# Editing a minibinder against a bacterial DUF4325 protein

The target is a bacterial DUF4325 domain-containing protein.

Target sequence: MRILIKIKDLAGDFAENKDVAKDLRITKIMPTLADGKEVVLDFSGVSGTTQSFIHALISEPIRQFRDVALEKMHHKNCSDVVKEVIKTVYEYMQESLDSENYEE

Starting binder sequence: SSLAEEAKEKAKITLRAAKRKDVSEEEKRFVEKKAEAAFKKIEENPDNEKLLRKIIKFLRELLHKTFLASLNN

All structures and binding outcomes here are computational predictions, and none has been measured.

1. The first variant makes the edit L68I in binder helix 3, where leucine rests against target Y90. Predicted binding is essentially unchanged, and the starting design remains the baseline. Isoleucine keeps Y90 and also reaches target K87, so either aliphatic shape seems to fit.

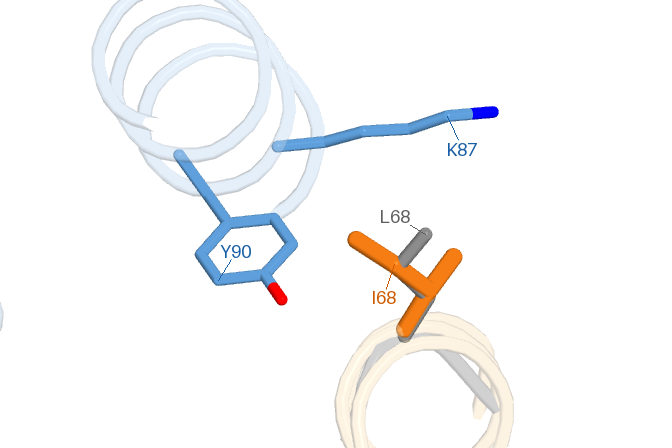
L68I beside target K87 and Y90, with the old side chain gray, the new one orange and target residues blue. These views use one predicted model apiece and draw its polar contacts as dashes; only those that persist from model to model count as bonds in the text.

2. This variant combines D22G, L63V and L71Y. Loop residue D22 grazes target K76, while in helix 3, L63 meets target D67 and L70, and L71 meets target H75, I86 and K87. Predicted affinity falls sharply. No reliable complex emerges. Valine may be too short or tyrosine too bulky, but the effects cannot be separated.

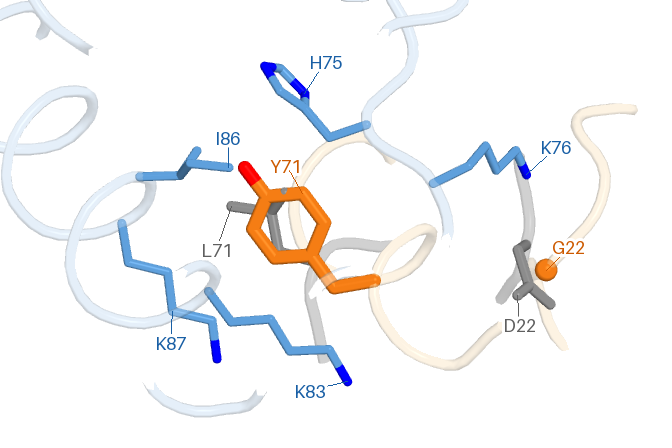
L71Y and D22G with target H75, K76, K83, I86 and K87.

3. R16N replaces a helix 1 arginine that forms a salt bridge with target E71, while L63H and L71Y replace the same two leucines. The variant is expected to be a much weaker binder. Its placement on the target is uncertain, and either the lost charge pair or the exchange of leucines for more polar rings could be responsible.

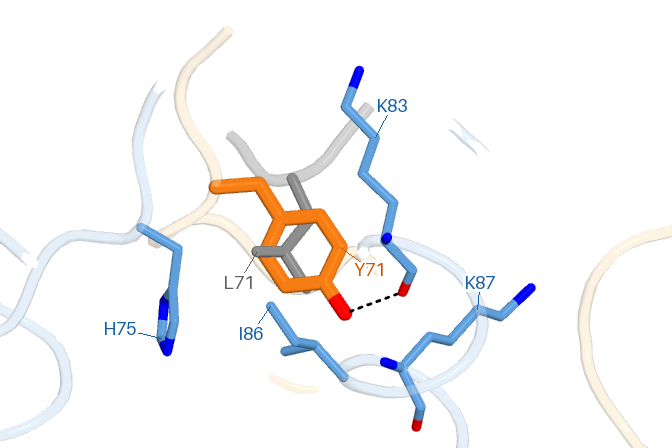
L71Y with target H75, K83, I86 and K87.

4. N72E adds a negative charge to the binder's C-terminal loop, where asparagine brushes target K83. Predicted affinity holds about level, and the edit is not kept. Glutamate also only brushes K83, forming no salt bridge, and elsewhere binder R20 comes near the like-charged target R2.

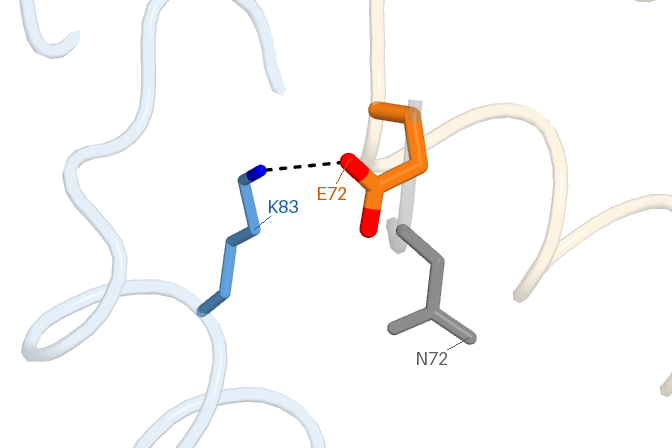
N72E beside target K83.

5. R20T, K21Y and L71I come together. R20, in helix 1, pairs with target E38, and L71 contacts target H75, I86 and K87. Loop residue K21 hydrogen-bonds to target H74 and the backbone of target L70 and M73. Predicted binding is greatly reduced, with no dependable bound structure. One plausible cause is that tyrosine cannot reproduce the hydrogen bonding of lysine's compact, charged tip.

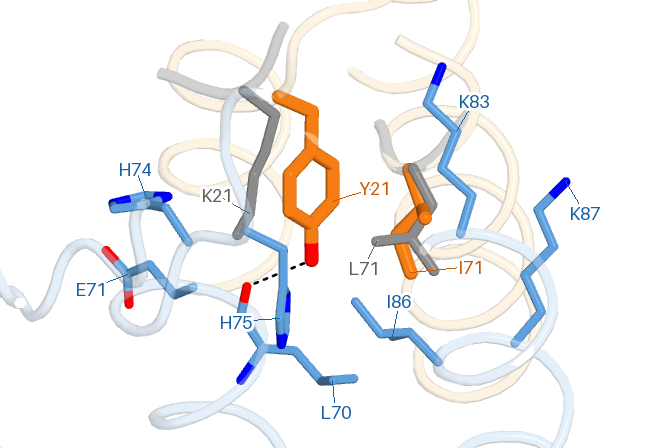
K21Y and L71I with target L70, E71, H74, H75, I86 and K87.

6. A17S alters a helix 1 contact with target E71, L63F one with target D67 and L70, and F67Y a helix 3 ring lying against target L70, H75 and Y90. Together they are predicted to weaken binding severely. The new contacts cannot be assigned. Each edit enlarges a side chain already touching the target, so crowding is possible.

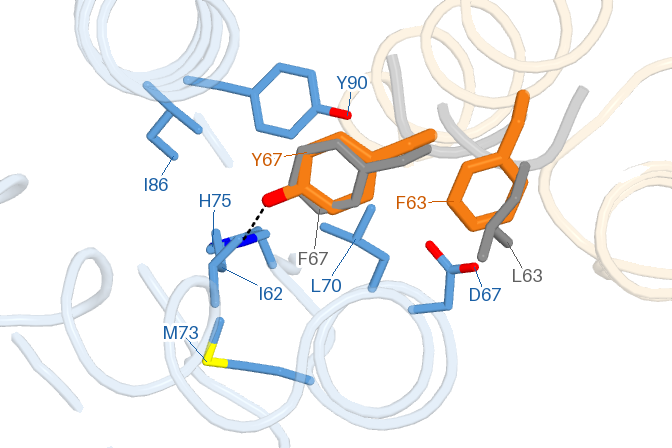
F67Y and L63F with target D67, L70, M73, H75 and Y90.

7. H64L replaces a helix 3 histidine that touches target L70, Y90 and Q94 and hydrogen-bonds to Q94. Predicted affinity rises, and this variant becomes the baseline. Leucine lies against Q94 without the hydrogen bond. Binder L68 gains target K87 and E91, while binder L71 loses K87. Leucine is probably less costly to bury than histidine and may let the helix settle more favorably.

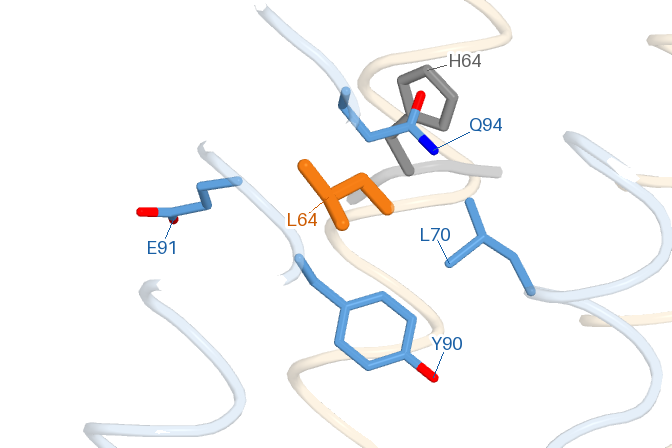
H64L with target L70, Y90, E91 and Q94.

8. The next variant carries K10H, I13Y and N72W. In helix 1, K10 forms a salt bridge with target D67, and I13 sits against target D67 and E71. N72 lies at the edge of target K83. Predicted affinity is far lower than the baseline's, and no convincing binding arrangement appears. The new rings may be hard to accommodate, though none can be singled out.

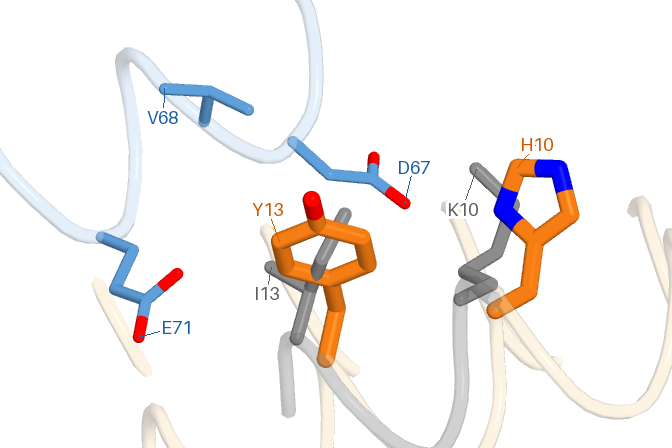
I13Y and K10H with target D67, V68 and E71.

9. R20K, R53D and L68Q are combined. In the baseline, R20 pairs with target E38 and E71, R53 in helix 3 has no lasting target contact, and L68 touches target K87 and E91. Predicted binding is reduced. Lysine preserves the salt bridges and D53 stays uninvolved, but Q68 loses its hold on the target. That suggests lost nonpolar packing at 68, although the edit is not tested alone.

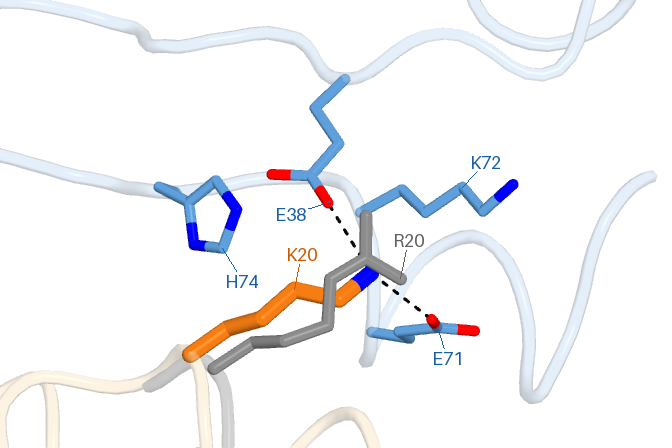
R20K with target E38, E71, K72 and H74.

10. I13H alone replaces the isoleucine lying against target D67 and E71. Predicted affinity falls steeply, and the binder can no longer be placed reliably. Although these target residues are acidic, their side chains have nonpolar stems, which an aliphatic group probably covers better than a polar ring does.

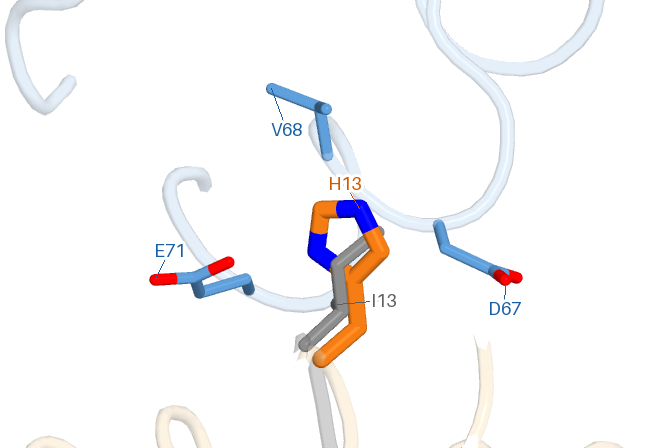
I13H with target D67, V68 and E71.

11. L71R puts a long, charged side chain where leucine touches target H75 and I86. The edit is predicted to weaken binding greatly. There is no trustworthy complex to inspect, but burying a charge against this partly nonpolar patch, close to target K83 and K87, is likely to be costly.

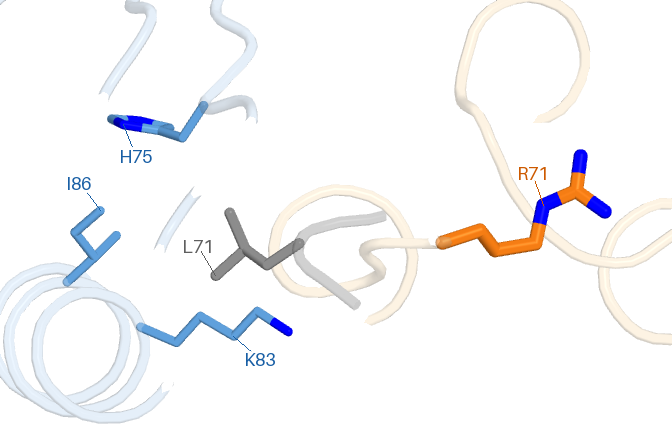
L71R, overlaid on the baseline's pose, with target H75, K83 and I86.

12. L71N tries a small, neutral amide at the same contact with target H75 and I86. Predicted affinity is much lower, and the bound arrangement is unresolved. Since asparagine adds neither charge nor bulk, the position seems to need hydrophobic character itself.

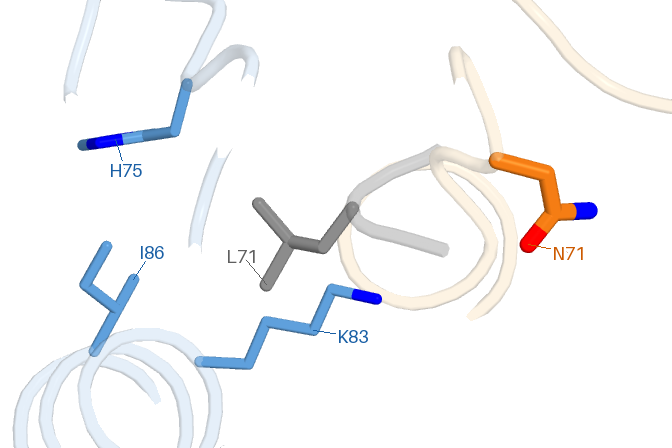
L71N, overlaid on the baseline's pose, with target H75, K83 and I86.

13. L64I changes the branching of the side chain beside target Q94. Predicted affinity falls. Isoleucine touches target Y90 as well as Q94, but binder L68 loses target E91, and binder R60 approaches the like-charged target R66. Branching nearer the backbone may shift the helix, so that a local gain costs more elsewhere.

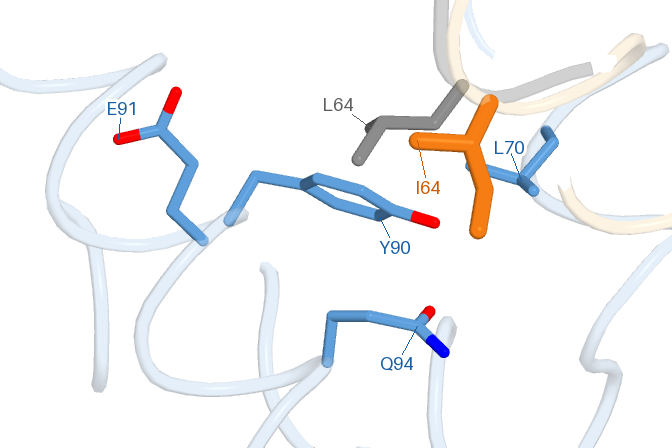
L64I with target L70, Y90, E91 and Q94.

14. This variant joins K21Y, F67Y and N72D. K21 hydrogen-bonds to target H74 and the target backbone at L70, E71 and M73. F67 meets target L70, H75 and Y90, and N72 skims target K83. The result is expected to be a weaker binder. Y67 adds hydrogen bonds to target H75, Y90 and the M73 backbone, and D72 pairs with target K87, but Y21 keeps only the bond to L70. Losing the lysine's network may outweigh those gains.

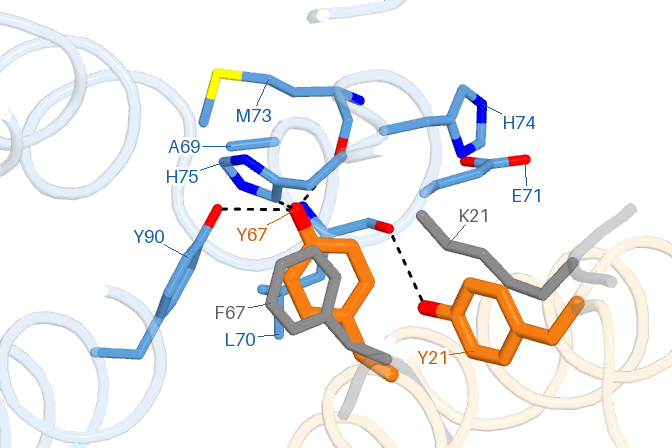
F67Y and K21Y with target L70, E71, M73, H74, H75 and Y90.

15. K10H and R16H replace the salt bridge partners of target D67 and E71, and K21Y replaces the lysine bonded to target H74 and the nearby backbone. Predicted binding is sharply reduced, leaving no credible complex. Removing so much positive charge opposite an acidic surface is a likely cause, though each edit's share is unknown.

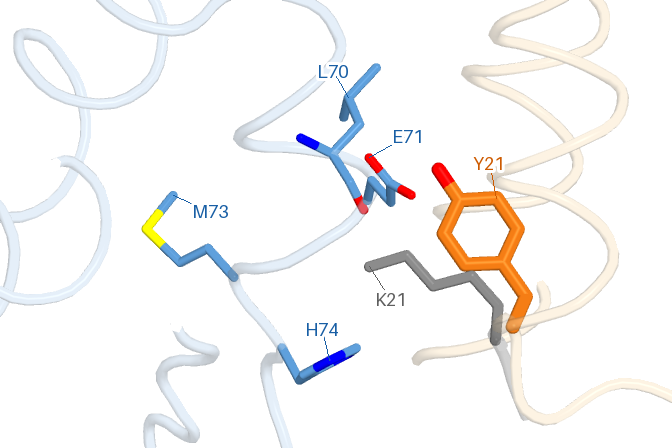
K21Y with target L70, E71, M73 and H74.

16. K10A, L71I and N72D alter, respectively, the salt bridge to target D67, the packing against target H75 and I86, and the glancing contact with target K83. Predicted affinity rises greatly, and all three edits enter the baseline. A10 hardly reaches D67, but binder R60 now pairs with it and makes a backbone hydrogen bond with target Q94, despite nearing target R66. I71 keeps H75, and D72 forms a salt bridge with target K87. The rearranged charge pairs may help, but no single edit can be credited.

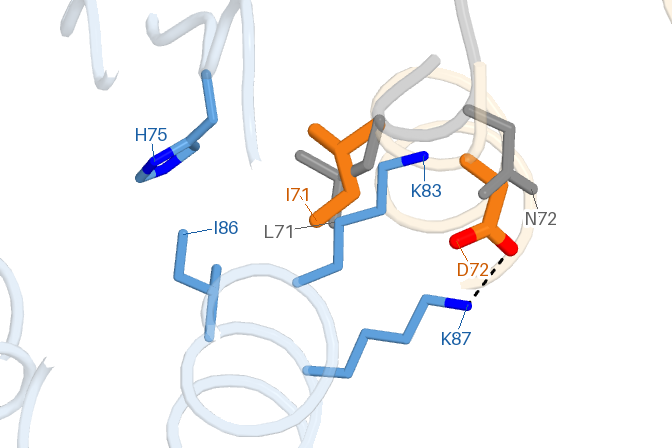
L71I and N72D with target H75, K83, I86 and K87.

17. S2M, K21F and I71L change a helix 1 serine that makes no persistent contact, the lysine bonded to the target backbone, and the isoleucine against target H75. Predicted affinity is lower. M2 remains uninvolved, L71 moves to target K83 and K87, and binder A17 gains target E71, while F21 only grazes target L70. Phenylalanine's side chain cannot replace the lysine's hydrogen bonds, which probably contributes to the loss.

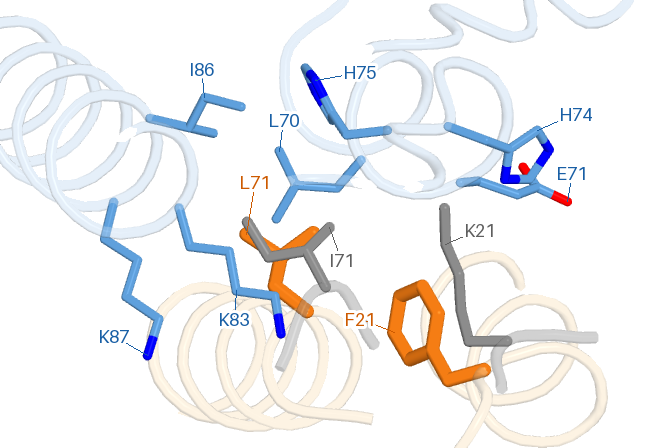
I71L and K21F with target L70, E71, H74, H75, K83 and K87.

18. T14I, R20N and E61A are made together. T14 in helix 1 has no stable target partner, R20 pairs with target E38, and E61 in helix 3 brushes target Q94. Predicted binding is about unchanged, so the baseline stays. N20 disengages from the target, while the other two positions behave as before. The E38 salt bridge appears dispensable, perhaps because water competes for those charges.

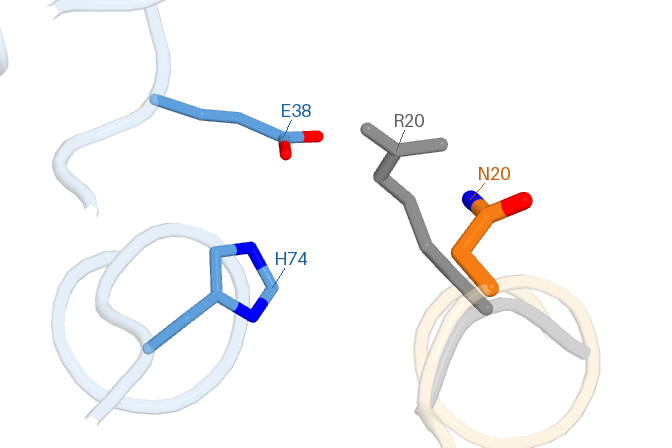
R20N with target E38 and H74.

19. R20D reverses the charge facing target E38, K40E reverses one in helix 2 with no regular target contact, and D72N neutralizes the partner of target K87. Predicted affinity shows little change, and the edits are not kept. D20 sits near the like-charged target E38 and E71, E40 stays out of contact, and N72 loses the salt bridge. The contacts do not explain this tolerance, which suggests that neither salt bridge is essential.

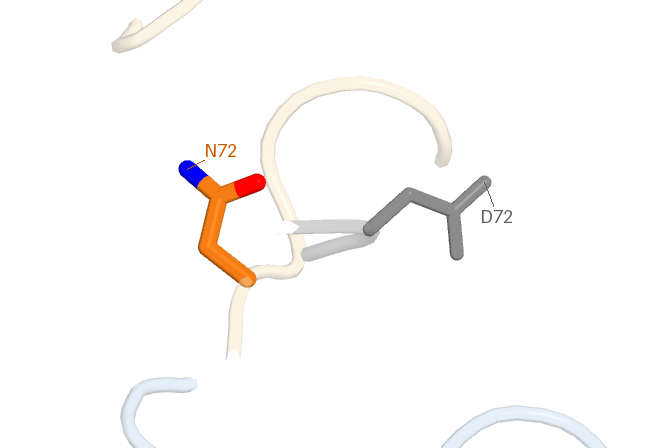
D72N, with the baseline binder overlaid on the variant's pose and no target residue close enough to draw.

The best design overall is variant 16, which carries K10A, H64L, L71I and N72D. Its predicted affinity is far higher than the starting design's, and its interface is modelled with confidence.

Final binder sequence: SSLAEEAKEAAKITLRAAKRKDVSEEEKRFVEKKAEAAFKKIEENPDNEKLLRKIIKFLRELLLKTFLASIDN

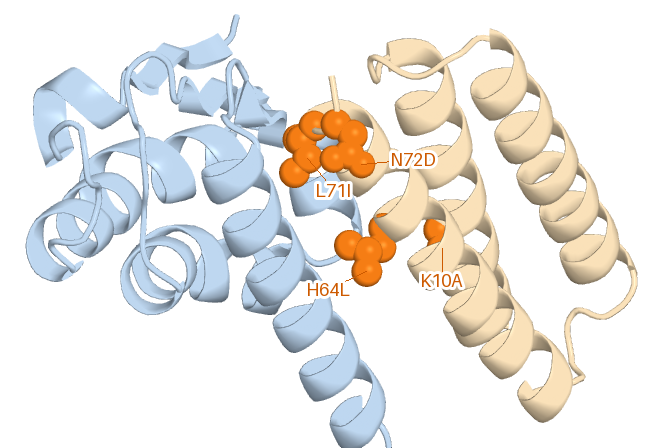
The final complex, with the target pale blue, the binder pale orange and side chains that differ from the start as orange spheres.

For this target, the predictions favor a hydrophobic face on binder helix 3. L63 covers target D67 and L70, L64 meets target L70, E91 and Q94, F67 lies against target L70, H75 and Y90, and L68 and I71 extend the surface to target K87 and H75. Single edits favor leucine over histidine or isoleucine at 64, allow leucine or isoleucine at 68, and strongly disfavor arginine or asparagine at 71. Replacing L63 or F67, or introducing Q68 or Y71, accompanies lower predicted affinity, but only combined edits test these changes.

Opposite the target's acidic D67 and E71, the predictions favor aliphatic I13 over a polar ring. They also favor keeping binder K21 for its hydrogen bonds to target H74 and the neighboring backbone, since every variant with an aromatic residue there, always alongside other edits, is predicted to bind more weakly. Binder R16, paired with target E71, seems worth keeping on similar evidence. The salt bridges at binder positions 10, 20 and 72 appear replaceable, so the priority is to preserve the nonpolar contacts and the lysine at 21 while avoiding polar side chains at 13 and 71.